Biochemist: Which surface of the target, a bacterial VOC domain-containing protein, does this nanobody cover?

Target: MEKKVVNWMEVNSPNAAEAFAFYSAVFGWTKSEVDMGEMGMYTMLHEAGKEEPFAGIMEMKGPDWEGIPPHWMTYFHTDDINSSCDKIKAAGGNIHHGPFEIPGTGMIAVCSDAHGAHFSLHQPTPQ

Starting nanobody: QVQLVESGGGLVQAEGSLRLSCLVSGDISFYPSMGWYRQAPGKQREFVARINIYSIITYADSVRGRFTISKDNSKKTLYLQMGSLQPEDTAVYYCRLGSYRDYWGQGTQVTVSS

Structural biologist: A histidine-rich, partly hydrophobic stretch of strands, plus an acidic helix and nearby loops. Structures and outcomes alike are computed predictions, not measurements. Numbering is sequential along each chain, with no antibody scheme.

Biochemist: Binder Ser29 hydrogen-bonds to target His97 and Gly98, and binder Ser33 to target Asp64. Would Ser29 to Arg with Ser33 to Gly hurt binding?

Structural biologist: No, it's predicted to help, so this variant becomes the reference for comparison. Both positions lose those bonds, but binder Phe30 gains target Met58, and binder Tyr31 and Pro32 settle against target His97 and Asp64. CDR1 may sit better, though neither mutation can be credited alone.

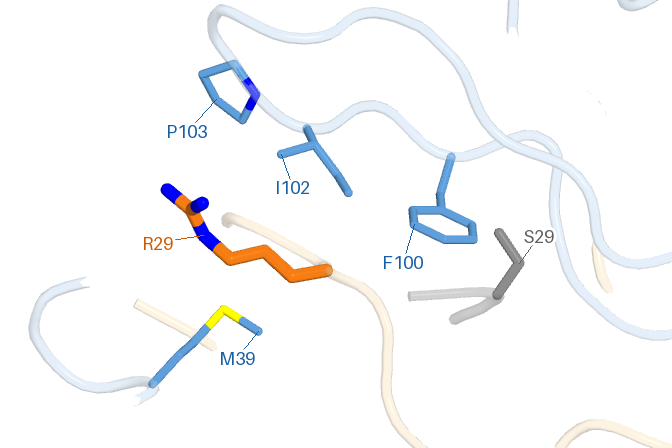
Ser29 to Arg, old binder overlaid on the new pose: old side chain gray, new orange, and target Met39, Phe100, Ile102 and Pro103 blue. Only one of the repeated predictions is pictured each time, with dashes for its possible hydrogen bonds; the text goes by what most predictions agree on, which may be fewer bonds.

Biochemist: Binder Ile53 rests on target His97 and Val110, and binder Ser55 hydrogen-bonds to target His96. What would you anticipate from Ile53 to Val with Ser55 to Gly?

Structural biologist: A large predicted decline. Valine keeps the same partners, but glycine loses the bond, and other CDR2 hydrogen bonds disappear. The serine may brace the loop, although the shorter valine could also matter.

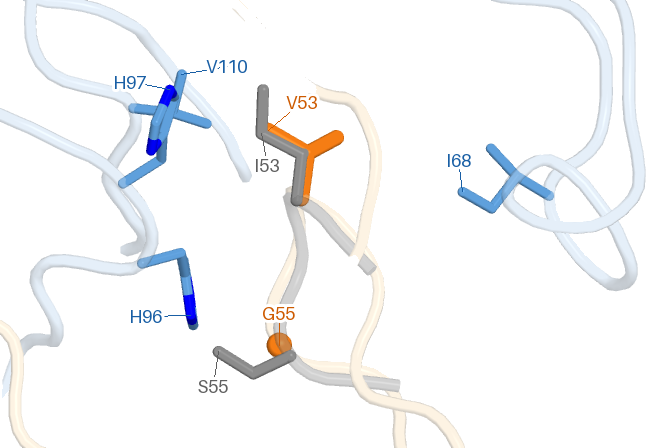
Ile53 to Val and Ser55 to Gly, near target His96, His97 and Val110.

Biochemist: Binder Arg50 contacts target Pro63 and Asp64 and salt-bridges target Glu66. With Arg50 to Glu, is binding tightened or loosened?

Structural biologist: Greatly loosened, by the prediction, with no reliable pose. This acidic patch probably repels glutamate.

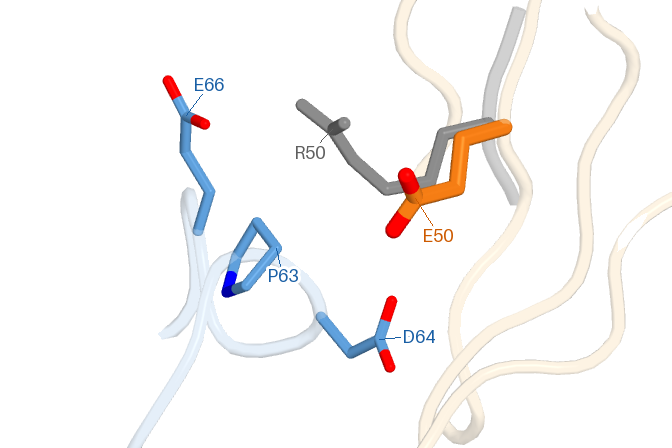
Arg50 to Glu, near target Pro63, Asp64 and Glu66.

Biochemist: Binder Tyr31 touches target His97, while binder Tyr54 nestles among target Ile68, His71, Met73, Val110 and His118. What is the net effect of Tyr31 to Arg with Tyr54 to Pro?

Structural biologist: A large computed loss, and the binder's placement is uncertain. Removing the nestled ring is a plausible cause, but the mutations aren't separated.

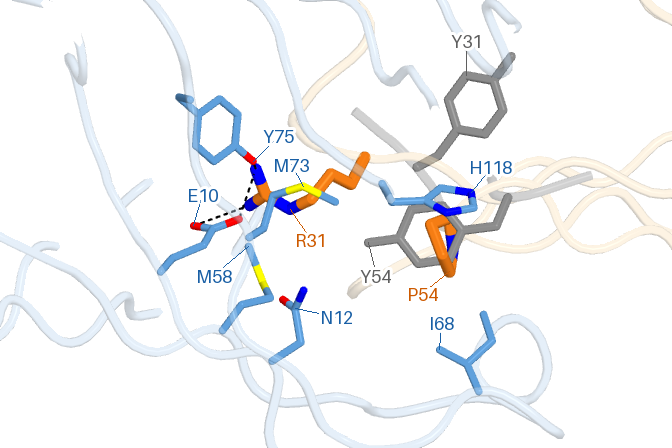
Tyr54 to Pro and Tyr31 to Arg, with target residues including Ile68, Met73 and His118.

Biochemist: Would Tyr54 to Ser hurt, paired with Gly98 to Asp? That binder glycine only grazes target Asp64.

Structural biologist: Yes, it's predicted to hurt badly, and no dependable pose emerges. Serine probably leaves the ring's pocket empty, while aspartate may repel target Asp64.

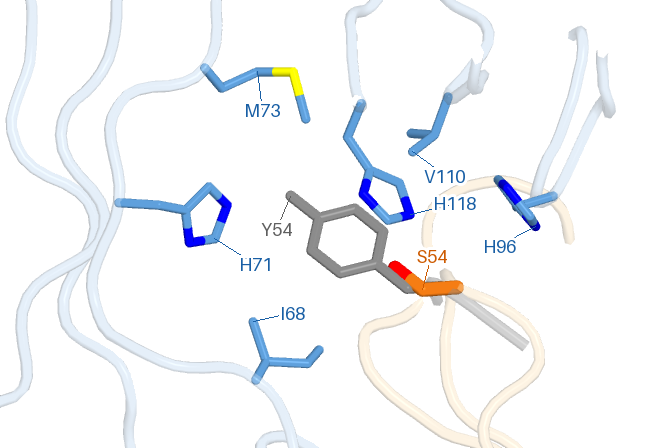
Tyr54 to Ser, overlaid on the earlier pose near target Ile68, His71 and His118.

Biochemist: What would you expect at that glycine from Gly98 to Tyr alone?

Structural biologist: A steep predicted decline. Tyrosine reaches target Pro63 and Asp64, and new backbone hydrogen bonds appear nearby, but binder Arg50 and Pro32 lose some helix packing. The added bulk may disturb the existing fit.

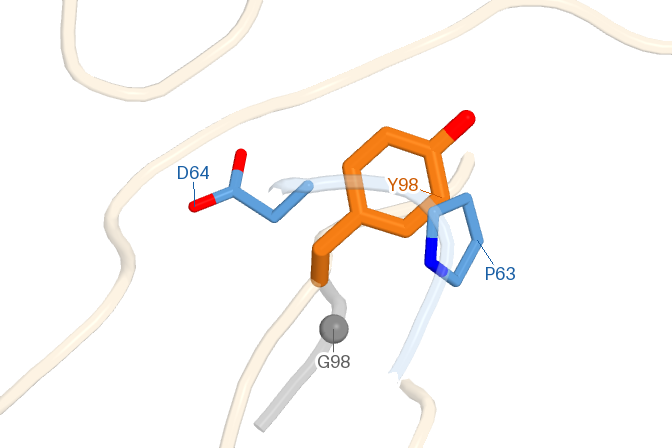
Gly98 to Tyr, near target Pro63 and Asp64.

Biochemist: Binder Asn52 hydrogen-bonds to the target backbone at Asp64 and Glu66 and touches target Ile68. Does Asn52 to Phe tighten or loosen binding?

Structural biologist: It's expected to loosen it severely, and the pose is unresolved. A phenyl ring cannot make those bonds and probably doesn't fit.

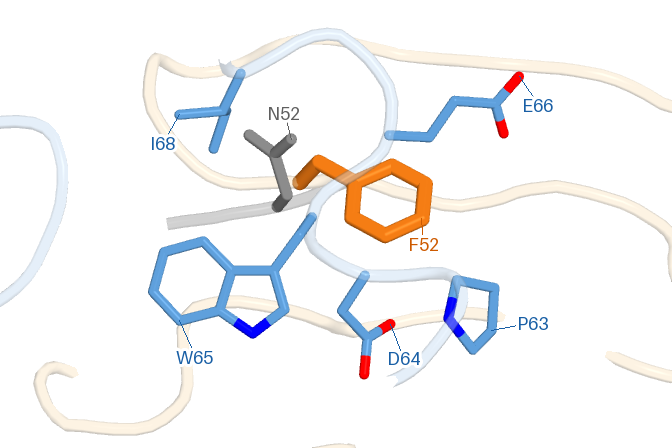
Asn52 to Phe, overlaid on the earlier pose near target Asp64, Glu66 and Ile68.

Biochemist: Binder Ile28 skims target Phe100 and Glu101, and binder Tyr54 hydrogen-bonds to target His71 in its pocket. What is the net effect of Ile28 to Leu with Tyr54 to Trp?

Structural biologist: A predicted gain, making this the reference. Leucine stays peripheral. Tryptophan gives up the hydrogen bond and target Met73 and Val110, but reaches target Pro69. Its broader ring may cover the pocket better, though this variant doesn't isolate it.

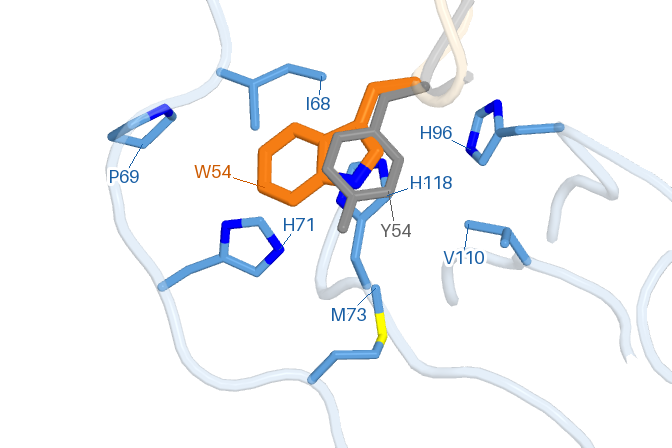
Tyr54 to Trp, near target Ile68, Pro69, His71 and His118.

Biochemist: Would Trp54 to Met in that pocket hurt, together with Ile53 to Phe beside target His97 and Val110?

Structural biologist: Yes, it's predicted to hurt. Phenylalanine adds target Trp65 and Ile68, but methionine misses target Pro69. Losing the broad ring may outweigh the added packing.

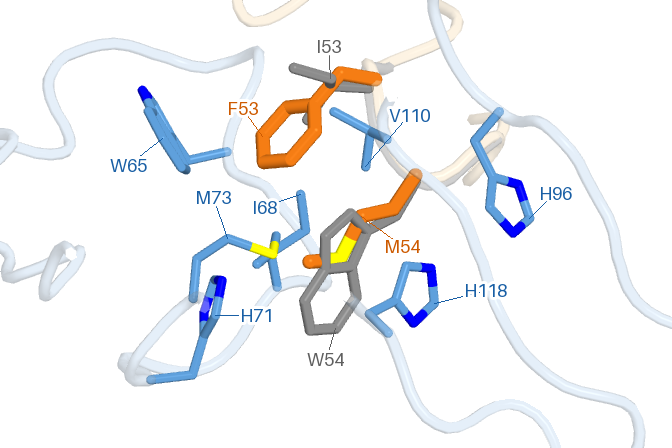
Trp54 to Met and Ile53 to Phe, near target Trp65, Ile68 and His71.

Biochemist: Binder Tyr31 lies against target His97. What do you anticipate from Tyr31 to Val?

Structural biologist: A predicted improvement, and this becomes the reference. Valine keeps that contact, and binder Leu28 gains a backbone hydrogen bond to the same histidine. A smaller side chain may let CDR1 settle closer.

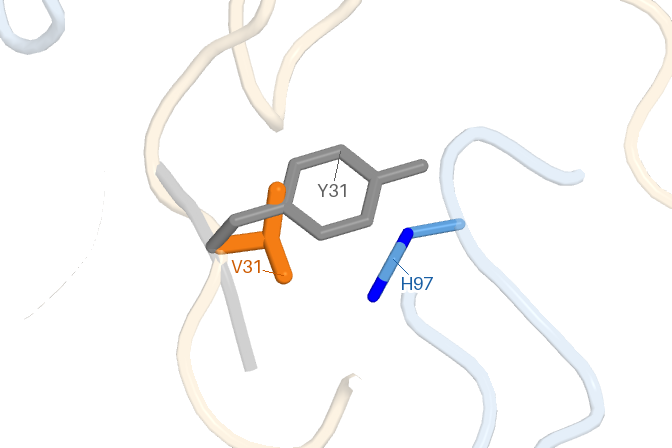
Tyr31 to Val, beside target His97.

Biochemist: Binder Trp54 spans target Ile68, Pro69, His71 and His118. With Trp54 to Leu, is binding tighter or looser?

Structural biologist: Much looser, as modelled. Leucine loses target Pro69 and His71, and binder Leu28 loses its backbone bond. Leucine seems too small to span the pocket.

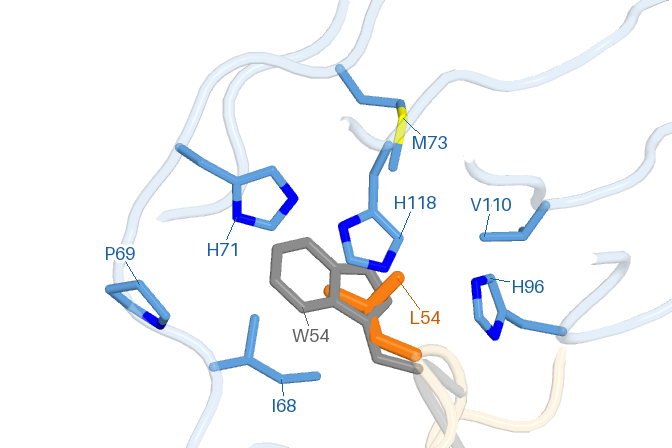
Trp54 to Leu, near target Ile68, Pro69, His71 and His118.

Biochemist: Binder Ile53 still meets target His97 and Val110, and binder Gly98 brushes target Asp64. What is the net result of Ile53 to Leu with Gly98 to Asn?

Structural biologist: A large predicted loss. Leucine trades target Val110 for Asp64 and Trp65, asparagine meets target Pro63 and Asp64, and CDR1 contacts rearrange. Either mutation might crowd the helix.

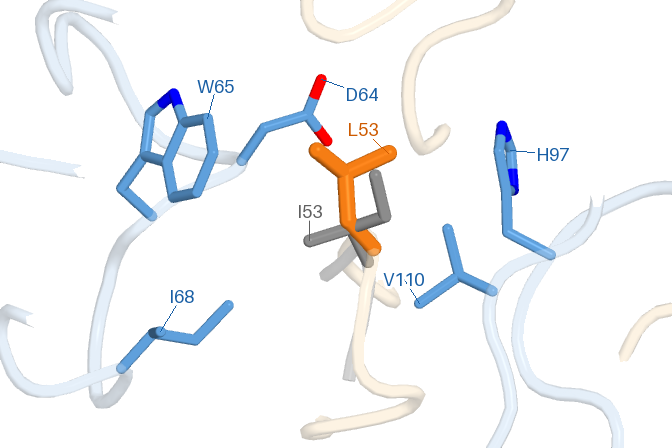
Ile53 to Leu, near target Asp64, Trp65, His97 and Val110.

Biochemist: Would reverting the pocket residue alone, Trp54 to Tyr, hurt?

Structural biologist: Yes, predicted binding weakens. Tyrosine recovers its old contacts, hydrogen bond included, but loses target Pro69. That suggests ring shape matters more here than the bond.

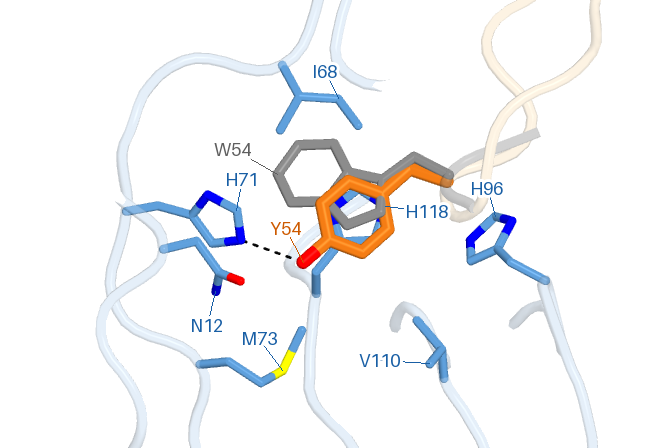
Trp54 to Tyr, near target His71, Met73 and Val110.

Biochemist: Binder Gly33 makes only glancing contact with target Asp64. What would you expect from Gly33 to Tyr?

Structural biologist: A sharp computed decline, without a trustworthy pose. There is probably no room for a ring.

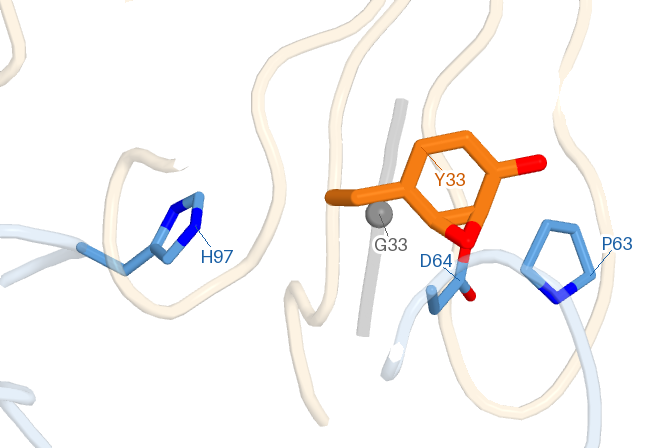
Gly33 to Tyr, with target Pro63, Asp64 and His97.

Biochemist: Binder Arg50 and Arg96 salt-bridge target Glu66 and Asp64, respectively. Does Arg50 to His with Arg96 to Gly tighten or loosen binding?

Structural biologist: It's predicted to loosen it greatly. The binder adopts a different pose, with histidine against target Pro53 and glycine lacking a stable partner. Losing both positive charges probably releases the acidic patch.

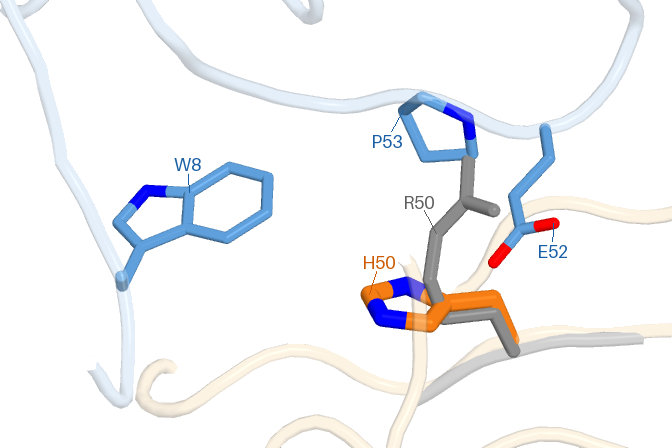
Arg50 to His, old binder overlaid on the new pose near target Trp8, Glu52 and Pro53.

Biochemist: Binder Pro32 leans on target Asp64 and Trp65. What is the net effect of Pro32 to Leu with Trp54 to Tyr in the pocket?

Structural biologist: A predicted loss. Leucine keeps proline's partners, tyrosine again misses target Pro69, and binder Phe30 loses target Trp65. Tyrosine alone is already unfavorable, so leucine's share is unclear.

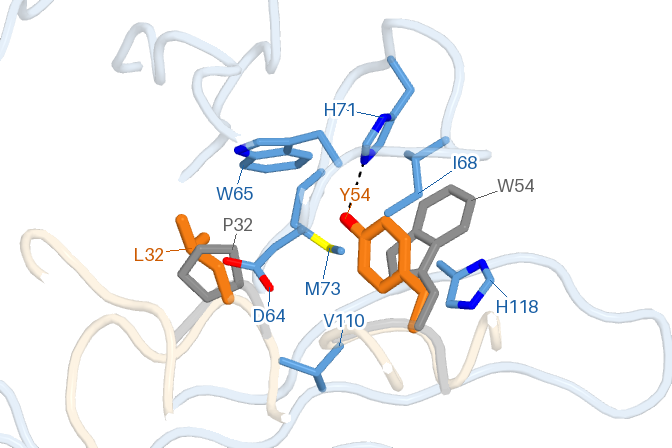
Trp54 to Tyr and Pro32 to Leu, near target Asp64, Trp65 and His71.

Biochemist: Which design comes out best overall?

Structural biologist: The one carrying Ile28 to Leu, Ser29 to Arg, Tyr31 to Val, Ser33 to Gly and Tyr54 to Trp. Its interface is confidently modelled, and its predicted binding is far better than the starting nanobody's.

Final nanobody: QVQLVESGGGLVQAEGSLRLSCLVSGDLRFVPGMGWYRQAPGKQREFVARINIWSIITYADSVRGRFTISKDNSKKTLYLQMGSLQPEDTAVYYCRLGSYRDYWGQGTQVTVSS

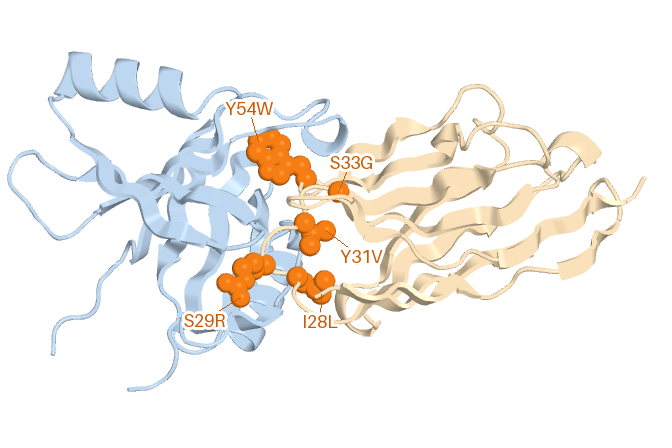
The final complex, with the target pale blue, the binder pale orange and side chains that differ from the start as orange spheres.

Biochemist: So what does this target want from a binder?

Structural biologist: At the acidic patch, the predictions favor positive charge from binder Arg50 and Arg96, with binder Asn52 hydrogen-bonding to the target backbone. Over the strands, they favor a broad aromatic at binder position 54, preferably tryptophan, flanked by hydrophobic Ile53 and hydrogen-bonding Ser55, though neither neighbor is varied alone. In CDR1, they favor compact Val31 against target His97 and keeping position 33 small.

They disfavor negative charge facing the acidic patch, bulk at binder positions 33, 52 and 98, and nonaromatic residues at 54. Extra contacts don't ensure better predicted binding when they disturb the surrounding fit.